Biochemist: What surface does this 79-residue minibinder cover on 6-pyruvoyl-tetrahydropterin synthase from Fervidicoccus fontis?

The target sequence is MSGNISLGRVNKIQVGVENISFDASHYTKSSDGKCENLHGHTFILSVEYEGNFNQESGMVFDFIELKKIIKDVIKDYDHKLILPAKDKENTRIEGEFSLSVKYLDYPAATTEYIALSIFHDIAEKLKGRIKIKLYEGMNNYVVIEGESA

The starting binder is NHLDIPELMADLRARIRRAIERSGSLRELRRAVARIREETHEVIAKSDASQEVVLDAFAQVRLFFRALDRRLDAAEAQQ

Here is the predicted structure of the unmutated complex.
């Protein structure tokens, strides 16, 4: 008998929450230079989680709790100016507005580093295999997948 | 541009310890920490290590600075 072909056996169950958005500003270095100006995006986050299936509850993870974890994490990014940590002592912005900043523990505020920061924040609260997809606007996205210890 | 994570972390800890010993105020310490953070990020970003090692280094440095930032915030709140 060959064991190389699945015969309909369930190998894993994943649950997910999609399309949780937040609004934030940032800047990045880019080849055309325009992204070096502070600018804003709607970011859209989807999270998938693979964990142990509990056959009595019928759940891998409660969707209400999963959504709460995600929303608690993105609260720290929502309506923020997102900057790399190096800017903390070197940036001054003044005006008639309120300013709230999220400092990343990375050298730049690229979508990749924002996604890595969010991934690690989720991984502190959710153990197992985690996959996130983070859109910057409507068309550009980053996917991070890893195992939470 | 090789990246040795144990050496990176040992160097980071030593630099922070020195900054704590030499700073005369919390404000001065925060500026020193910011400089050390920036330099540590640059070492990792400019390395020629594999993606796995680079991302692991960033993750370990992130944990270190989160713990340090909590201690600095607590010290500030007591002033």

Structural biologist: Binder helices 2 and 3 lie across the target's D105, Y106 and P107 loop. Target residues A85 to E89 flank one side, and a helix carrying Y113 to E124 flanks the other. All structures and binding outcomes here are computed predictions, with nothing measured experimentally.

Biochemist: How would binding shift if the binder took on R37Q+A45P+F65Y+R66E?

Structural biologist: It is predicted to weaken greatly, with no reliable placement on the target. Binder R37 normally pairs with target D105, and R66 with target D121 and E124. Losing both cations probably hurts, and proline may also distort helix 2.

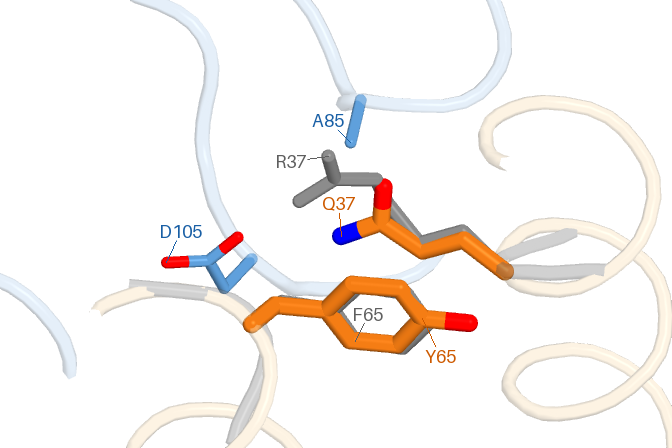
R37Q and F65Y overlaid on the earlier pose near target A85 and D105, with old side chains gray, new ones orange and target residues blue. The close-ups each come from a single predicted structure, whose polar contacts are dashed; the text goes by what most predictions agree on, which may be fewer bonds.

Biochemist: Does A34Q+H41V+R62H hurt binding?

Structural biologist: No, it helps in the prediction, and this mutant becomes the incumbent, the design we build on. Q34 trades alanine's contact with target E89 for packing on K88 and a hydrogen bond to the A85 backbone. V41 loses histidine's hydrogen bond but still covers the target loop. H62 exchanges arginine's salt bridges for a hydrogen bond to target D121 and packing against Y106 and S117. No single mutation can take the credit.

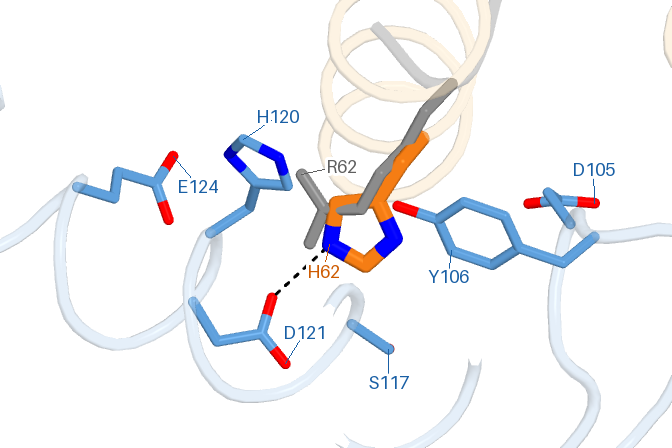
R62H among target D105, Y106, S117, H120, D121 and E124.

Biochemist: Is H2G+R30M+V61T a stronger binder than the incumbent?

Structural biologist: No, it is modelled as about equivalent, so the incumbent stays. None of these positions consistently touches the target, before or after.

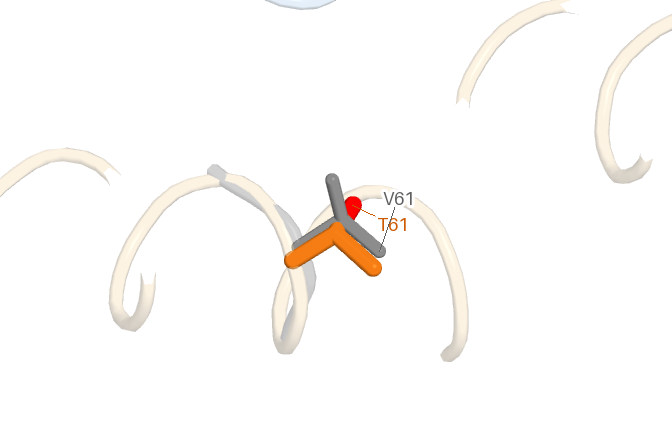
V61T, with no target residue close enough to draw.

Biochemist: In what direction, if any, would Q34W+R37L+F58I move binding?

Structural biologist: Sharply downward, by prediction, leaving no convincing binding mode. The mutant gives up Q34's hydrogen bond and R37's salt bridge. Isoleucine may also fill less of the space where binder F58 meets target Y106, P107 and Y113.

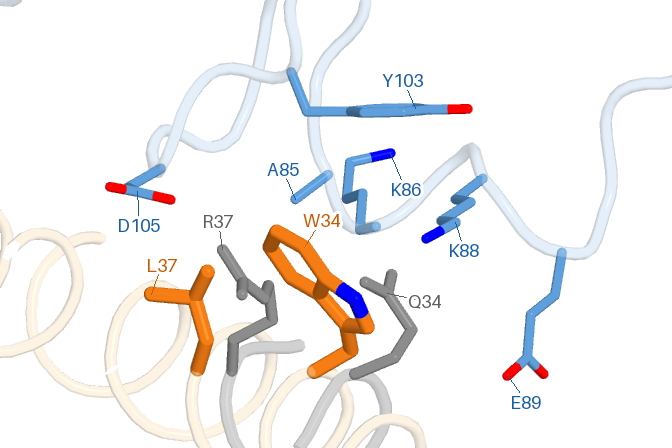
Q34W and R37L near target A85, K88, E89 and D105.

Biochemist: Does R30M+E38V+F58W+R71E compromise recognition of the target?

Structural biologist: No, predicted recognition improves greatly, and all four mutations carry forward. W58 keeps phenylalanine's partners and also reaches target L116, so its larger ring plausibly covers that hydrophobic patch better. V38 rests against target K86 as glutamate does, while binder H62 gains a hydrogen bond to target Y106 and contact with H120. Binder positions 30 and 71 make no steady contact.

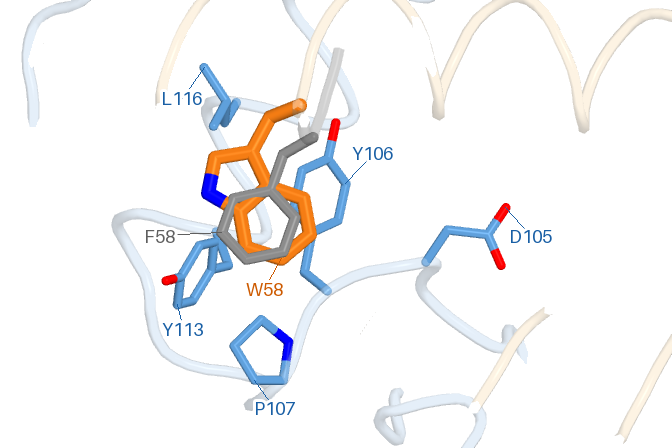
F58W beside target Y106, P107, Y113 and L116.

Biochemist: How would binding shift with R37K+V38Y+V41Y?

Structural biologist: It is expected to weaken severely, and the binder finds no dependable position. Tyrosines may be too bulky where the valines meet target K86 and the loop. Lysine keeps R37's charge but perhaps not its fit against target A85 and D105.

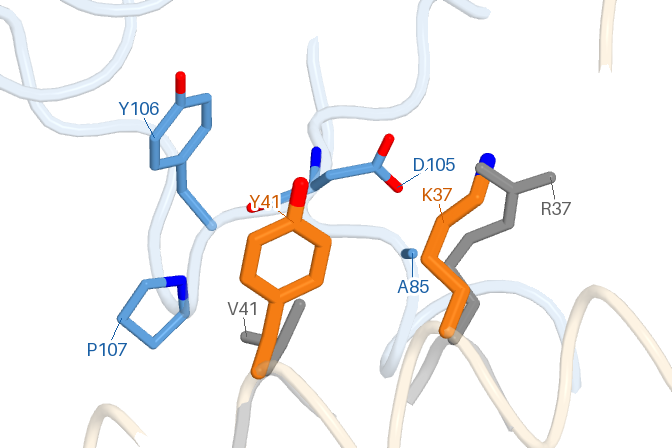
V41Y and R37K overlaid on the earlier pose near target A85, D105, Y106 and P107.

Biochemist: Does L55I+A59L+F65A hurt binding?

Structural biologist: Yes, predicted binding suffers badly. I55 remains marginal, L59 presses on target H120 where alanine only grazes it, and A65 nearly loses phenylalanine's contact with target D105. The binder shifts, and its R37 stops packing against target A85 and D105. Redistributing bulk along helix 3 may unseat it.

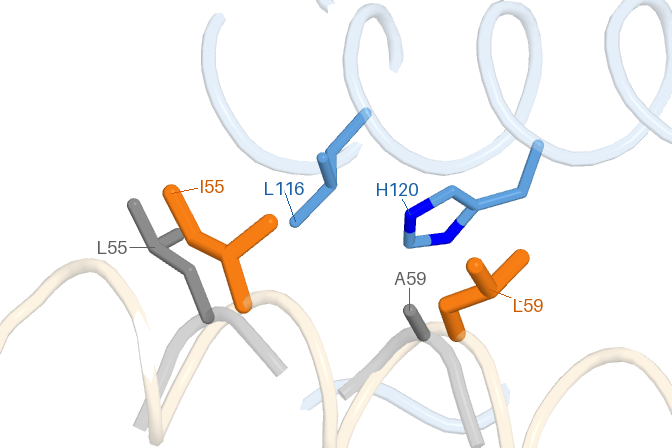
L55I and A59L near target L116 and H120.

Biochemist: Is V38I+A45V+R66Q+R70K stronger than the incumbent?

Structural biologist: No, it is computed to be far weaker, with its placement uncertain. Glutamine cannot keep R66's salt bridge to target D121, and lysine may not reproduce R70's to target E124. The larger residues at binder 38 and 45 could also crowd target K86 and P107.

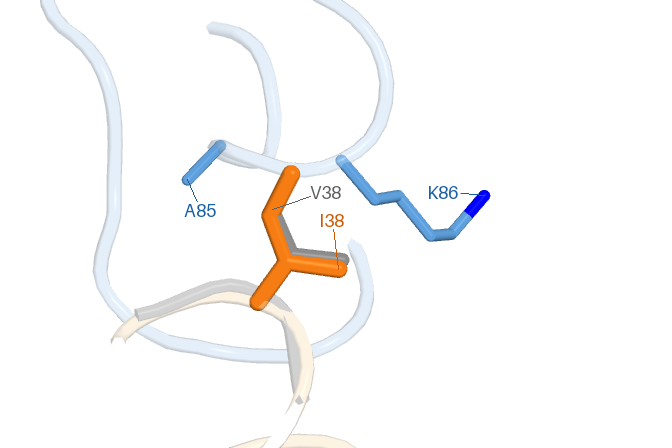
V38I overlaid on the earlier pose near target A85 and K86.

Biochemist: Which way, if any, would R37H+L63V+R66Y move binding?

Structural biologist: Steeply downward in the model, which yields no trustworthy complex. Removing the arginines that pair with target D105 and D121 is a likely cause, although the mutant also shortens L63, which lies against target E124.

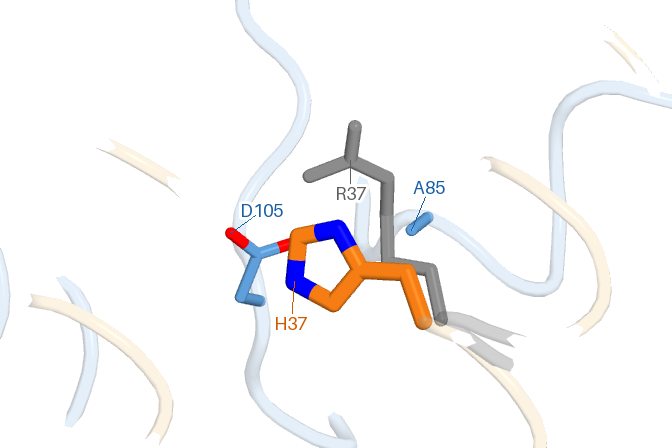
R37H overlaid on the earlier pose near target A85 and D105.

Biochemist: Does Q34Y+R37K+W58I+R70N compromise recognition?

Structural biologist: Yes, predicted recognition is heavily compromised, and no clear pose emerges. All four original residues touch the target. Losing W58's broad ring and R70's salt bridge could each contribute.

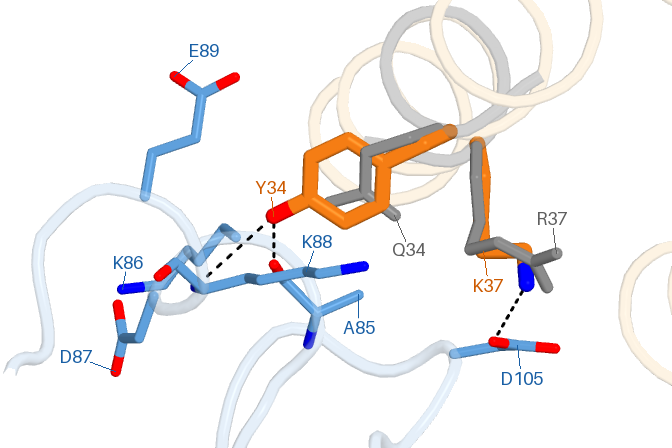
Q34Y and R37K near target A85, K88 and D105.

Biochemist: How would binding respond to Q34M+R37L+R70H?

Structural biologist: It is predicted to fall a long way, with no settled arrangement. The replacements are poorly suited to the original polar links with the target's A85 backbone, D105 and E124. Keeping binder W58 apparently cannot compensate.

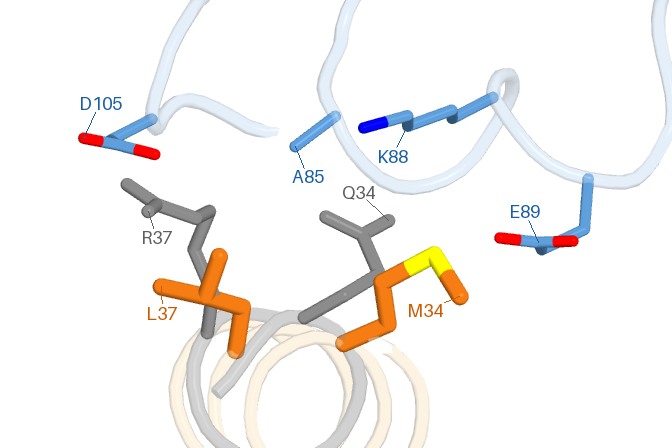
R37L and Q34M overlaid on the earlier pose near target A85, K88, E89 and D105.

Biochemist: Does V38L+V41H+H62R hurt binding?

Structural biologist: Yes, modelled binding is much worse. L38 still meets target K86, while H41 gains a hydrogen bond to target D105 and R62 a salt bridge to target D121. However, H41 loses valine's packing on target Y106 and P107, and binder Q34 and R37 lose packing too. Close fit seems to matter more here than the new polar links.

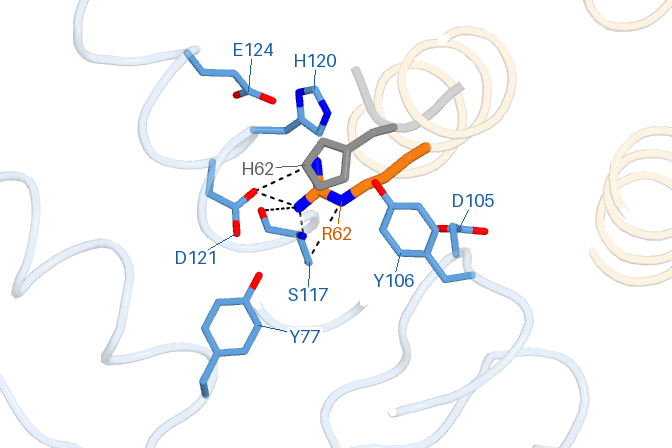
H62R among target D105, Y106, S117, H120 and D121.

Biochemist: Is V41H+W58Y+H62F+L63T stronger than the incumbent?

Structural biologist: No, it is predicted to be far weaker and cannot be placed reliably. Phenylalanine cannot make H62's hydrogen bonds to target Y106 and D121, and tyrosine offers less surface than W58. Either could matter, as could the other two mutations.

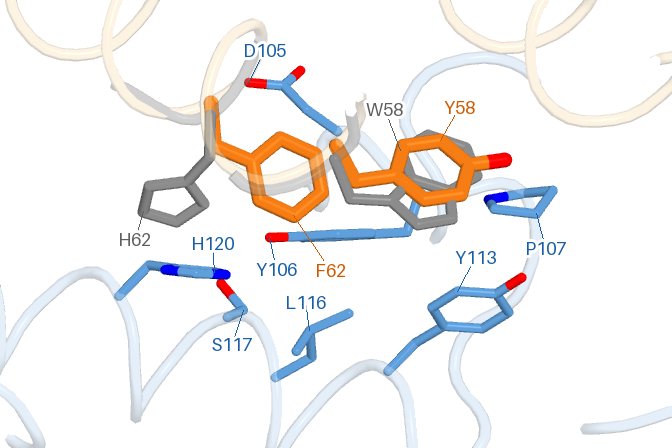
H62F and W58Y overlaid on the earlier pose near target Y106, P107, Y113, L116 and H120.

Biochemist: In what direction, if any, would R37H+L55E+A59V move binding?

Structural biologist: Far downward, as computed, with no well-defined complex. A mostly neutral histidine probably cannot replace R37 against target D105. E55 would also put a charge near hydrophobic target L116, and V59 adds bulk near target H120.

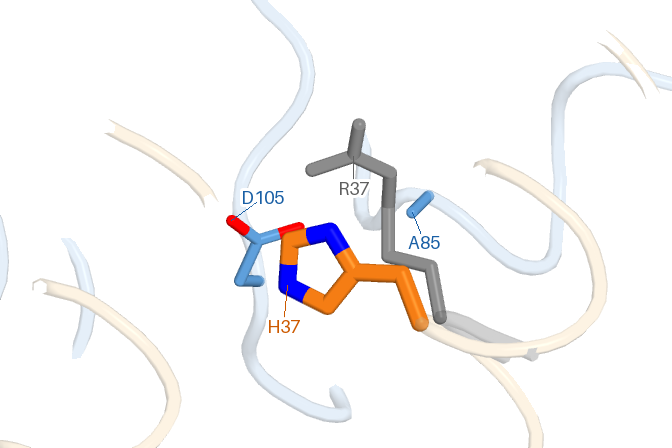
R37H superimposed on the earlier pose beside target A85 and D105.

Biochemist: Does Q34D+H62R+L63Y compromise recognition?

Structural biologist: Yes, predicted recognition declines. D34 forms a salt bridge with target K88, R62 pairs with target D121 and E124, and Y63 keeps leucine's contact with that E124. Yet the hydrogen bonds to target A85 and Y106 disappear, and binder W58 loses target L116. The added salt bridges apparently do not repay those losses.

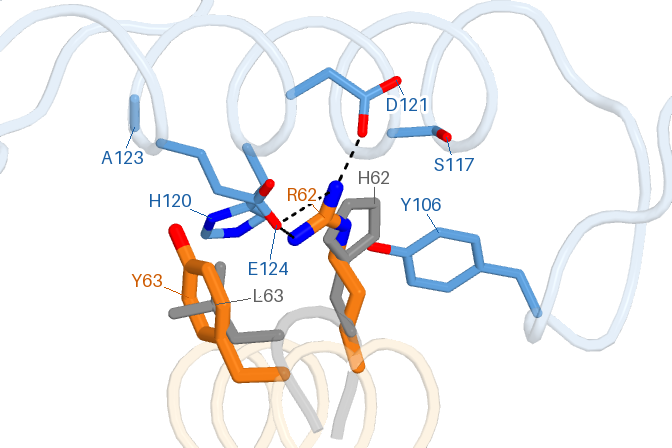
H62R and L63Y near target Y106, H120, D121 and E124.

Biochemist: How would binding shift with R37Y+W58H+H62A?

Structural biologist: It is expected to weaken drastically, leaving the pose unresolved. The mutant removes the charge facing target D105, shrinks the ring on the hydrophobic patch and deletes H62's hydrogen bonding, so the damage may be shared.

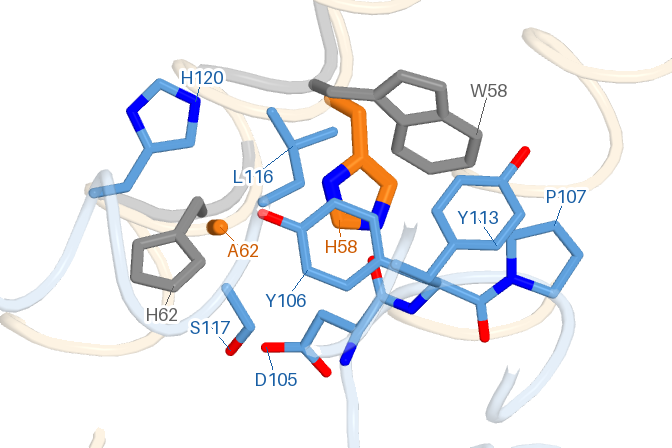
W58H and H62A overlaid on the earlier pose near target Y106, P107, Y113, S117 and H120.

Biochemist: Does V43R+L63P+Q78A hurt binding?

Structural biologist: No, it improves predicted binding and becomes the incumbent. Binder positions 43 and 78 make no steady contact, P63 only brushes target E124 where leucine packs, and binder F65 loses its packing on target D105. The contacts do not explain the gain, and proline usually strains a helix.

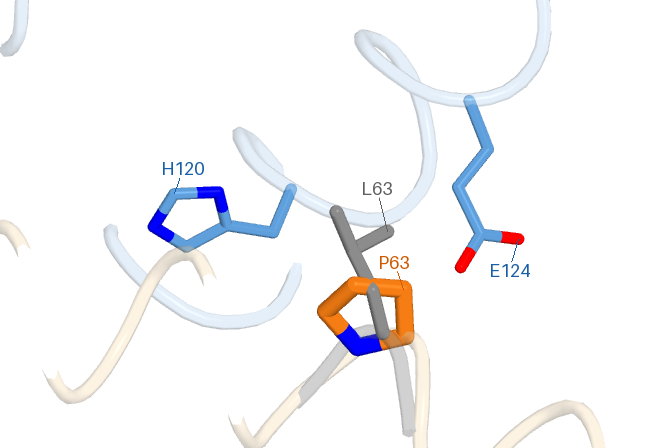
L63P near target H120 and E124.

Biochemist: Is V38I+L55M+R66Q stronger than the incumbent?

Structural biologist: No, it is modelled as much weaker. M55 packs against target L116, which leucine only skims, but I38 keeps target K86 while losing A85. Q66 replaces salt bridges to target D105 and D121 with a hydrogen bond to D121. Lost charge is a plausible cause, although R66Q never appears without V38I.

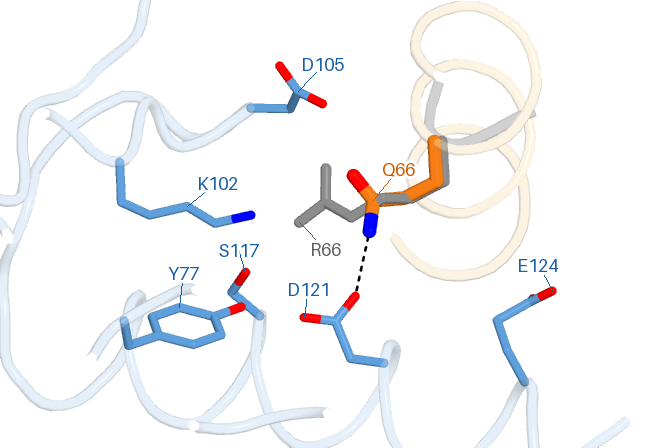
R66Q near target K102, D105, D121 and E124.

Biochemist: Which design is best overall?

Structural biologist: The one carrying R30M+A34Q+E38V+H41V+V43R+F58W+R62H+L63P+R71E+Q78A. It has a confidently modelled interface and is predicted to bind far better than the start.

Its sequence is NHLDIPELMADLRARIRRAIERSGSLRELMRAVQRIRVETVERIAKSDASQEVVLDAWAQVHPFFRALDRELDAAEAAQ

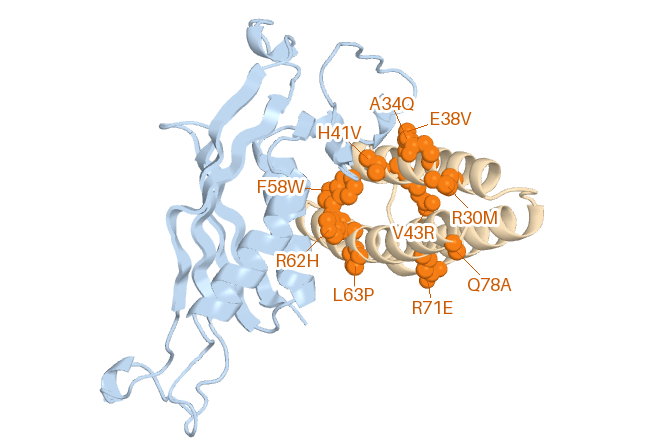
The whole final complex, with the target pale blue, the binder pale orange and side chains that differ from the start as orange spheres.

Biochemist: What does this target want from a binder?

Structural biologist: The predictions favor a hydrophobic center, with a large aromatic, W58, on target Y106, P107, Y113 and L116, and compact V41 and A45 against the loop. Nearby, they favor a small V38 against target A85 and K86, Q34 hydrogen bonding to the target's A85 backbone, and H62 hydrogen bonding to target Y106 and D121. Binder arginines 37, 66 and 70 complement the target's acidic D105, D121 and E124.

They disfavor replacing those arginines, especially R37, whose every substitution comes in a mutant with no reliable pose. They also disfavor shrinking binder position 58, enlarging 38, 41 or 59, and trading close packing for extra salt bridges. Because the mutations always come in groups, each of these preferences remains an inference.